# Reading an antibody interface with SRP19, one mutant at a time

The target is the signal recognition particle 19 kDa protein (SRP19) of Halobacterium salinarum, and the binder is an antibody Fv. All structures and binding effects here come from modeling, and none has been tested experimentally.

Target sequence: MVENVIWPAYFDAALSRRDGRRVPMELAVEEPSIDEIATAVQQVGYDAVVERDVAYPRRHWDAAGRVLVKDADDAKNTLVQAVAAYVGALRD

Starting design: VH: QVQLVESGGGLVKPGGSLRLSCAASGFTLSDDNMNWVRQAPGKGLEWVGRIMSKKILGTTDHAAPVKGRFAISRDDSENTLYLQMNSLKTEDTAVYYCTTEELFDDENFYSSLDVWGQGTMVTVSS VL: DIQMTQSPSSLSASVGDRVTITCRAGQSIDDFLNWYQQKPGKAPKLLIYAANKLESGVPSRFSGSGSGTDFTLTISSLQREDFATYYCQQDFDYPSFGGGTKVEIK

Predicted complex (target, then binder):
Amino acid sequence: MVENVIWPAYFDAALSRRDGRRVPMELAVEEPSIDEIATAVQQVGYDAVVERDVAYPRRHWDAAGRVLVKDADDAKNTLVQAVAAYVGALRD
Amino acid sequence: QVQLVESGGGLVKPGGSLRLSCAASGFTLSDDNMNWVRQAPGKGLEWVGRIMSKKILGTTDHAAPVKGRFAISRDDSENTLYLQMNSLKTEDTAVYYCTTEELFDDENFYSSLDVWGQGTMVTVSS
Amino acid sequence: DIQMTQSPSSLSASVGDRVTITCRAGQSIDDFLNWYQQKPGKAPKLLIYAANKLESGVPSRFSGSGSGTDFTLTISSLQREDFATYYCQQDFDYPSFGGGTKVEIK
Repeated sequence: MVENVIWPAYFDAALSRRDGRRVPMELAVEEPSIDEIATAVQQVGYDAVVERDVAYPRRHWDAAGRVLVKDADDAKNTLVQAVAAYVGALRD
Repeated sequence: QVQLVESGGGLVKPGGSLRLSCAASGFTLSDDNMNWVRQAPGKGLEWVGRIMSKKILGTTDHAAPVKGRFAISRDDSENTLYLQMNSLKTEDTAVYYCTTEELFDDENFYSSLDVWGQGTMVTVSS
Repeated sequence: DIQMTQSPSSLSASVGDRVTITCRAGQSIDDFLNWYQQKPGKAPKLLIYAANKLESGVPSRFSGSGSGTDFTLTISSLQREDFATYYCQQDFDYPSFGGGTKVEIK
């Protein structure tokens, strides 16, 4: 059973790729929240587990949480871009 | 065998319109992020725009010089990518390539332009 | 838009020579850099991604190095089929290409 870890920083338009953003700017959003990411994961078609008391290693001072994606068949880069697209769609 | 074939190029006057096609074979085009890249005669490569795969909701974006004038679309039933070019200018004269985007599955999420077509020539001249 | 500057714009070399091409980014792009080869009348072909990772099927005489702003493509022993124009391309933000380096065989 493979779990993919998804951090809010992956989607954050305020971060550079050096700071931990992983999606291209056209898919990035301002102030991504853990709850909308979890909803987006479910809309992609996967089960999501939210962990709220963990910090992204590159931002150890900020415990913004993470989402664990269960049993994903997609490659992680594709999964993360798809999640970003759904986060954007949720905001529309 | 994976292949991309561009068509629809030709001579057009400034202010005119043209639609380029990129026919895909050997793979399902909507499974990949697709790009248009152009090359003016004797010049280097210039990115024109991108359409994301169907799984990434088909989001499009374009380079600043063409934003608002060019539009990327695809027809899944025809397995074909399109570039609609409007309000053409002489500086749009180039060979236009369509390309697939390879997404590398690693912790840094690298990408590159993988499969290229042979190109189609667009000449914008009075 | 991230400016990419290649040098030299052209060079001449003999079969067997070691060839070095450089690419400079206008800002740090870490290692988000690709190298492409374009032969006359043909579409570009990927050689190197992530600054130094060799694409499948590309001969081992090609190598890449660098990070940050300064990058190098090296051909350790130039072959007749390496006559081409080489382009760097940054993958840090919206894609942009260097101006190209034309390699001519003496």

Numbering runs sequentially along each chain and follows no antibody scheme.

The starting design sits on a largely helical surface. Heavy-chain CDR-H2 covers target E26 and L27 and reaches along the helix bearing Q81, A82, A85 and Y86. CDR-H3 lies against target K76 and N77 and extends to R17 and R22, while the light chain meets S16, R17, R18 and E26.

## 1. Heavy-chain D105Y

D105, in CDR-H3, rests against target A75 and K76 and hydrogen-bonds to the K76 backbone. Predicted binding by the D105Y mutant falls far behind that of the starting design.

The mutant cannot be placed reliably on the target. A short carboxylate suits a spot beside a backbone and a lysine, and tyrosine probably cannot reproduce that fit. D105 stays.

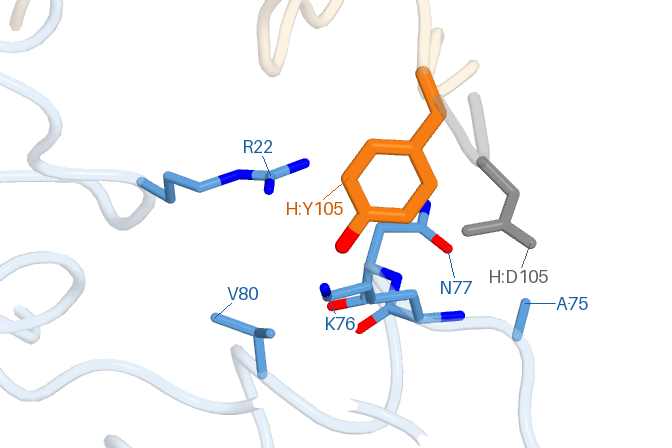
Heavy-chain D105Y near target R22, A75, K76, N77 and V80, with the old side chain gray, the new one orange and target residues blue. Here and below, any dashes link polar atoms that lie close in one sampled model; the text follows the consensus of the predictions, so the two can differ.

## 2. Heavy-chain Y110T

Y110, also in CDR-H3, only grazes target N77. The Y110T mutant shows a computed gain in affinity and becomes the best design so far.

T110 hydrogen-bonds to N77 through its backbone, although heavy-chain D105 loses its packing against target K76 and heavy-chain N108 its bond to target R17. Because the new bond uses the main chain, the smaller side chain may help by letting the loop settle differently.

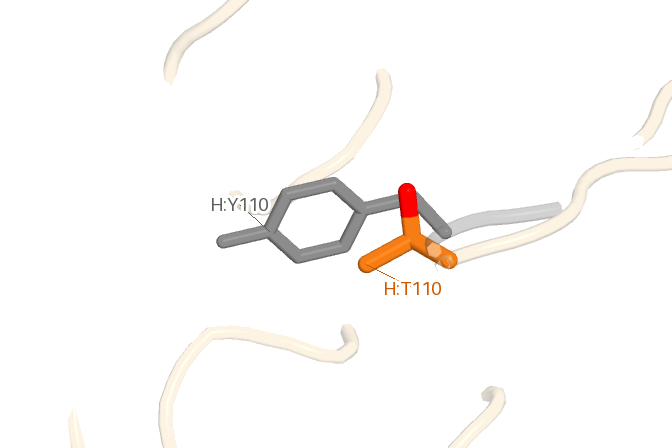
Heavy-chain Y110T, with no target residue near enough to be drawn.

## 3. Light-chain Y94W

Y94, in CDR-L3, lies against target E26. Carrying Y94W, the binder is predicted to bind better than the best design so far, and the change is kept.

W94 rests on target M25 instead, and methionine is a plausible partner for a broad indole ring. Elsewhere, heavy-chain E107 gains a salt bridge with target R58 and heavy-chain F109 leaves target Y10, so the benefit may not be purely local.

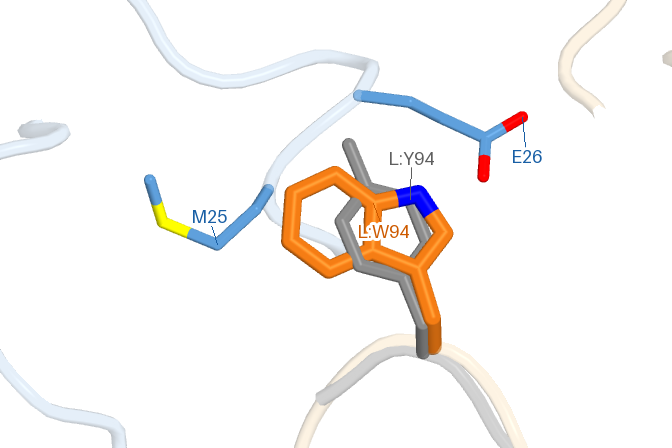
Light-chain Y94W beside target M25 and E26.

## 4. Heavy-chain L57R

L57, in CDR-H2, sits against target A85 and Y86. With L57R, predicted affinity worsens sharply.

Modeling yields no dependable arrangement of the complex. Alanine and a tyrosine ring offer a mostly nonpolar surface, which probably accommodates leucine much better than a long, charged arginine. L57 stays.

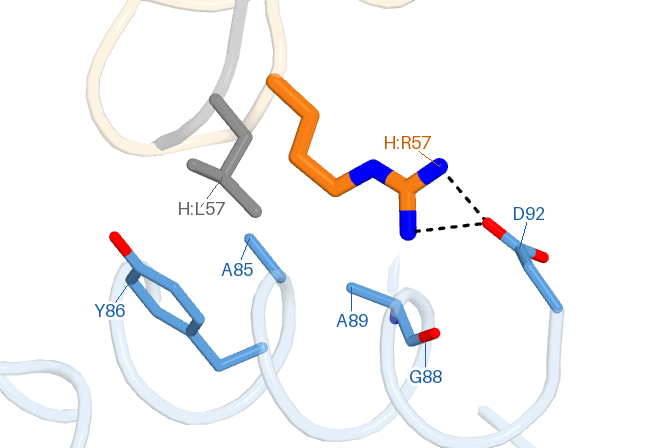
Heavy-chain L57R with target A85, Y86, G88, A89 and D92.

## 5. Heavy-chain R50L

R50, in CDR-H2, forms a salt bridge with target E26. After R50L, the modeled interface is plausibly far less stable, and the change is dropped.

How this mutant would sit is uncertain. Leucine cannot pair with a carboxylate, so E26 is likely left without its partner, close to the similarly charged heavy-chain D61.

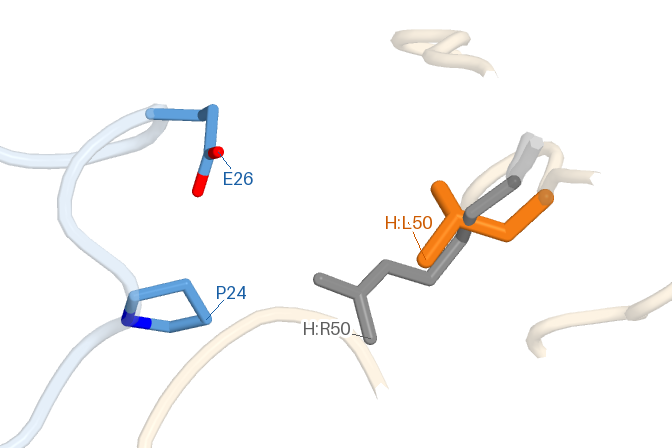
Heavy-chain R50L near target P24 and E26.

## 6. Heavy-chain R50Y

Here tyrosine replaces the same arginine that pairs with target E26. What follows for predicted binding is severe impairment.

Again no trustworthy placement emerges. Tyrosine offers bulk and a hydrogen-bond donor but no positive charge. Together, the leucine and tyrosine mutants suggest that the charge matters, and R50 is retained.

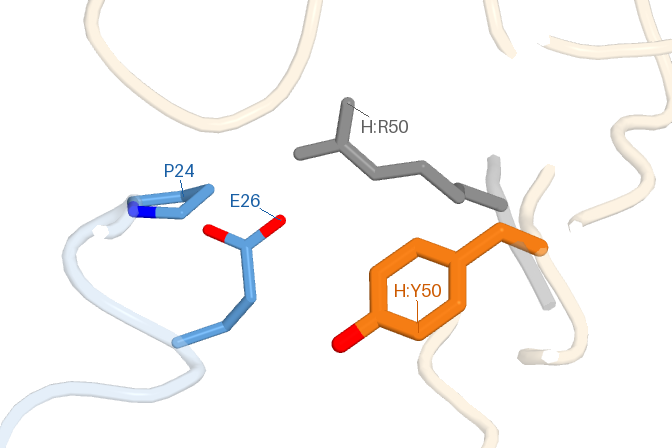
Heavy-chain R50Y near target P24 and E26.

## 7. Heavy-chain F104N

F104, in CDR-H3, hydrogen-bonds to target N77 through its backbone. Predicted binding by the F104N mutant trails that of the best design so far.

N104 makes the same bond, so the contacts do not explain the loss. The ring may support the loop's shape, and F104 stays.

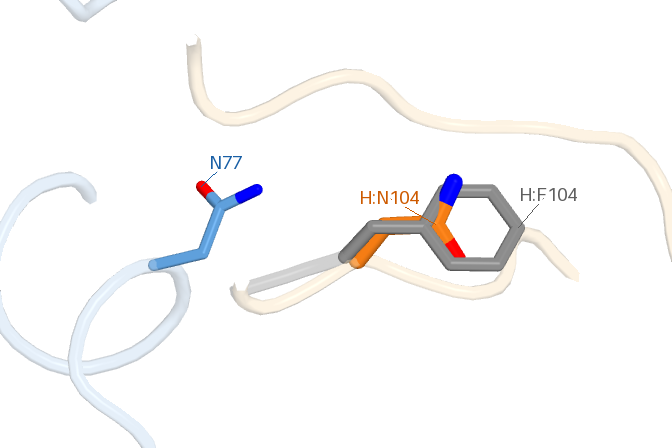
Heavy-chain F104N beside target N77.

## 8. Heavy-chain M52F

M52, in CDR-H2, lies over target E26 and L27. The M52F mutant gains affinity in the model and becomes the best design so far.

F52 keeps those contacts and adds target P24. A flat, rigid ring probably covers this proline and leucine surface more fully than flexible methionine. Backbone hydrogen bonds from heavy-chain N108 and light-chain D91 to target R17 also appear and may contribute.

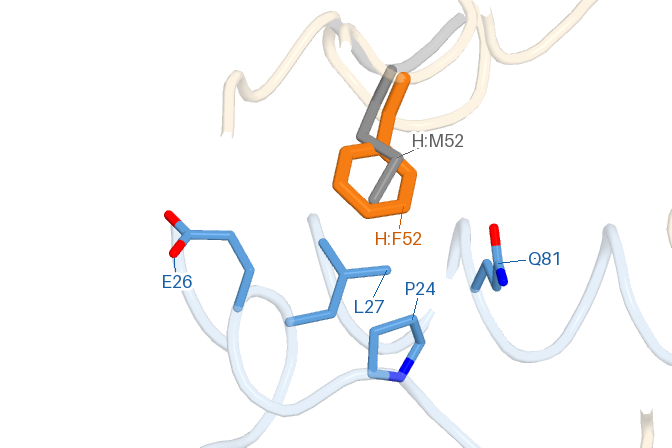
Heavy-chain M52F among target P24, E26, L27 and Q81.

## 9. Light-chain W94Y

This change restores the original tyrosine where W94 rests on target M25. Carrying W94Y, the binder is expected to bind about as well as the best design so far.

Y94 only brushes M25 and E26, and heavy-chain F52 loses contact with E26. Tryptophan's earlier advantage may therefore depend on its surroundings, which now include F52. With no clear gain from reverting, W94 stays.

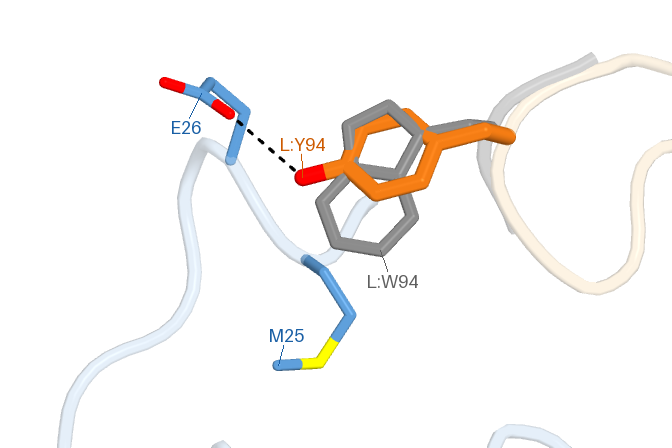
Light-chain W94Y beside target M25 and E26.

## 10. Light-chain D31T and D91Y

D31, in CDR-L1, has no consistent target contact, while D91, in CDR-L3, hydrogen-bonds to target R17 through its backbone. With D31T and D91Y together, predicted affinity improves, and both are carried forward.

T31 still makes no lasting contact and Y91 keeps the backbone bond, while heavy-chain N108 and F109 lose their bonds to R17. These contacts do not account for the gain, and neither change can be credited alone.

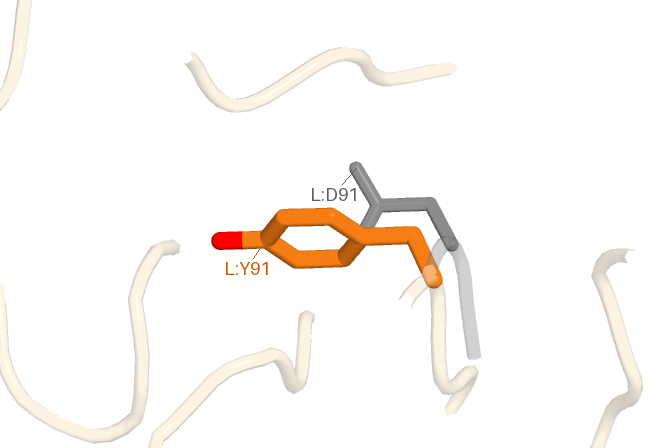
Light-chain D91Y, with no target residue near enough to be drawn.

## 11. Heavy-chain F52V

F52 now covers target P24, E26, L27 and Q81. After F52V, the modeled interface is plausibly much less stable.

The mutant has no reliable position on the target. Valine is nonpolar but short, and probably cannot span a patch that methionine reaches and phenylalanine covers better. F52 stays.

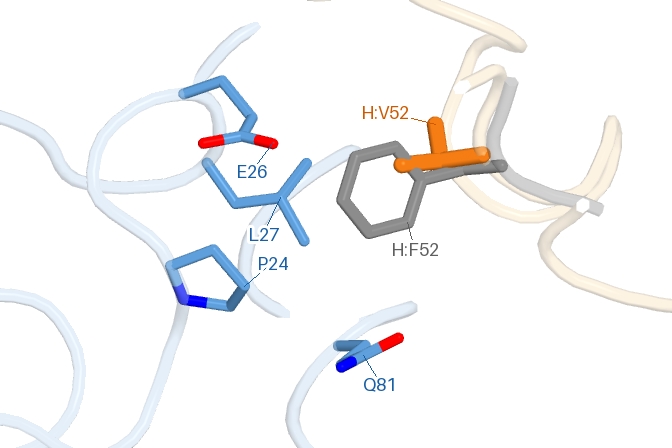
Heavy-chain F52V laid onto the earlier design's pose, with target P24, E26, L27 and Q81.

## 12. Heavy-chain L57W

Tryptophan replaces the leucine lying against target A85 and Y86. The predicted consequence is a large impairment of binding, so L57 remains.

W57 keeps both contacts and adds target A89, and heavy-chain D105 regains contacts at target A75 and K76. However, heavy-chain K55 loses its packing and salt bridge with target D74, and heavy-chain I56 shifts from target Q81 to A85. The large ring seems to displace CDR-H2. Like the arginine result, this suggests a site suited to a moderate nonpolar side chain.

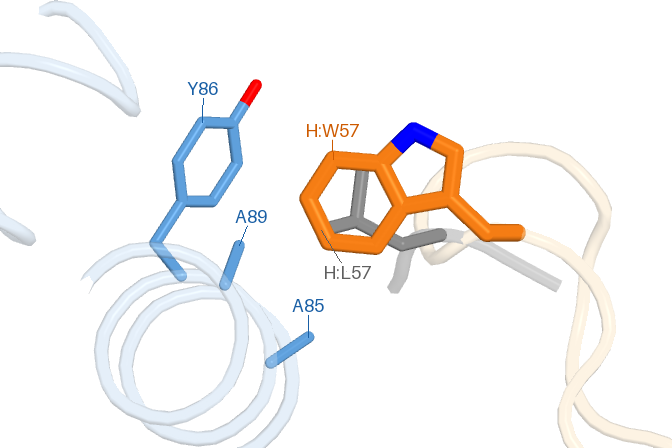
Heavy-chain L57W against target A85, Y86 and A89.

## 13. Heavy-chain L103Q and light-chain F32M

L103, in CDR-H3, contacts target N77 and T78, and F32, in CDR-L1, lies against target R17. Predicted binding by the double mutant falls far short of the best design so far, and neither change is kept.

Q103 touches and hydrogen-bonds to N77 but loses T78. M32 still meets R17, while light-chain F92 leaves target S16. Heavy-chain D105 and N108 regain hydrogen bonds, yet these evidently do not compensate. Poorer packing is a possible cause, but the blame cannot be divided between the changes.

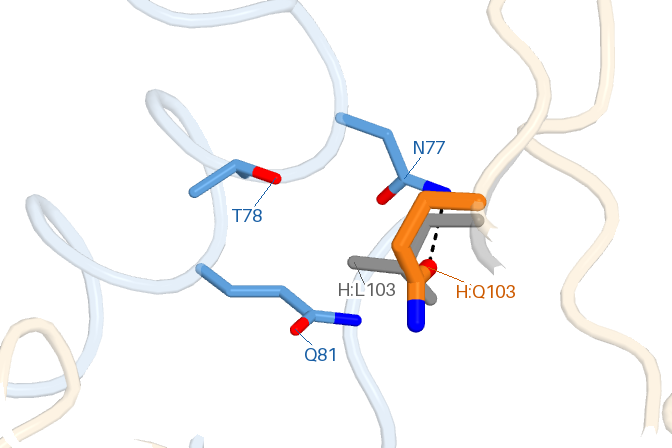
Heavy-chain L103Q with target N77, T78 and Q81.

## 14. Light-chain Y91S

Y91 holds a backbone hydrogen bond to target R17. The Y91S mutant shows a computed loss in affinity, so Y91 stays.

S91 makes only glancing contact with R17. Aspartate and tyrosine both support the bond, so the side chain may help position the backbone in a way serine does not. This does not show that D91Y alone produced the earlier gain.

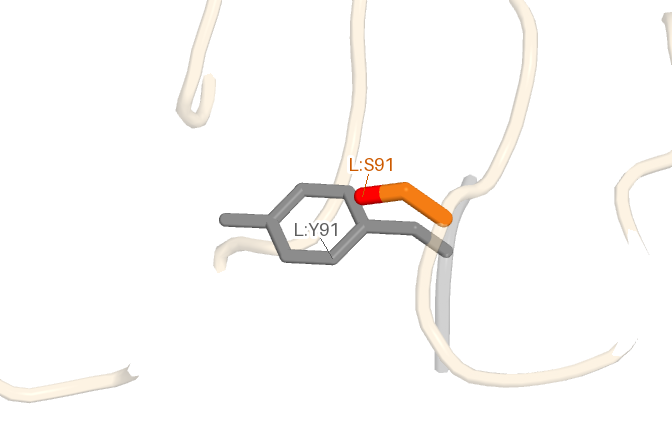
Light-chain Y91S, with no target residue near enough to be drawn.

## 15. Light-chain F32I

This time the phenylalanine against target R17 changes alone. Carrying F32I, the binder is predicted to bind worse than the best design so far, and F32 is kept.

I32 still touches R17. Among smaller shifts, heavy-chain L103 trades target T78 for Q81 and heavy-chain N108 regains its bond to R17. An aromatic face can form a cation–π interaction with arginine, which isoleucine cannot, and that may explain the loss.

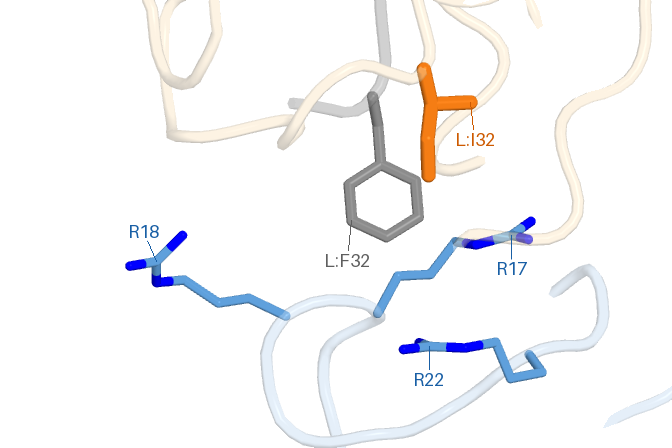
Light-chain F32I near target R17, R18 and R22.

## What the predictions favor

The best design overall is mutant 10, carrying heavy-chain M52F and Y110T with light-chain D31T, D91Y and Y94W. It is predicted to bind far better than the start, with a confidently modeled interface.

Final design: VH: QVQLVESGGGLVKPGGSLRLSCAASGFTLSDDNMNWVRQAPGKGLEWVGRIFSKKILGTTDHAAPVKGRFAISRDDSENTLYLQMNSLKTEDTAVYYCTTEELFDDENFTSSLDVWGQGTMVTVSS VL: DIQMTQSPSSLSASVGDRVTITCRAGQSIDTFLNWYQQKPGKAPKLLIYAANKLESGVPSRFSGSGSGTDFTLTISSLQREDFATYYCQQYFDWPSFGGGTKVEIK

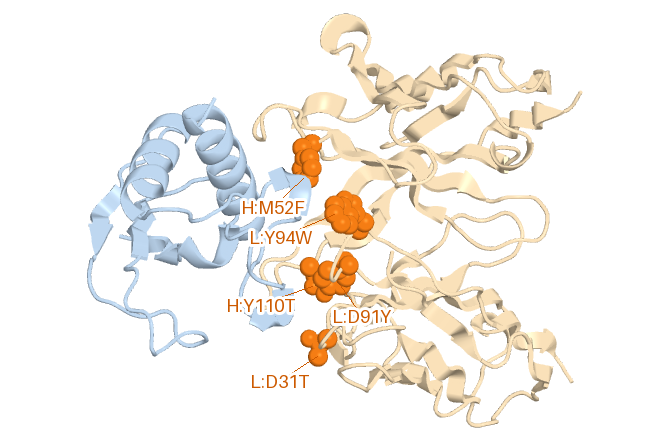
The final complex, with the target pale blue, the binder pale orange and side chains that differ from the start as orange spheres.

In CDR-H2, the predictions favor a positive charge at heavy-chain 50 for target E26, an aromatic ring at 52 over target P24 and L27, and leucine at 57 against target A85 and Y86. In CDR-H3, they favor keeping F104 and D105 and placing threonine at 110, all around target K76 and N77. Heavy-chain F109 also makes broad contact there, although it is never varied.

On the light chain, they favor phenylalanine at 32 against target R17 and tyrosine over serine at 91. Either tryptophan or tyrosine serves at 94, near target M25, once heavy-chain F52 is present.

The changes to avoid are removing the charge at heavy-chain 50, shortening 52 to valine, putting charge or extra bulk at 57, and placing a large ring at 105. An added contact or hydrogen bond is not enough on its own, since the modeled gains seem to depend on how the whole loop fits.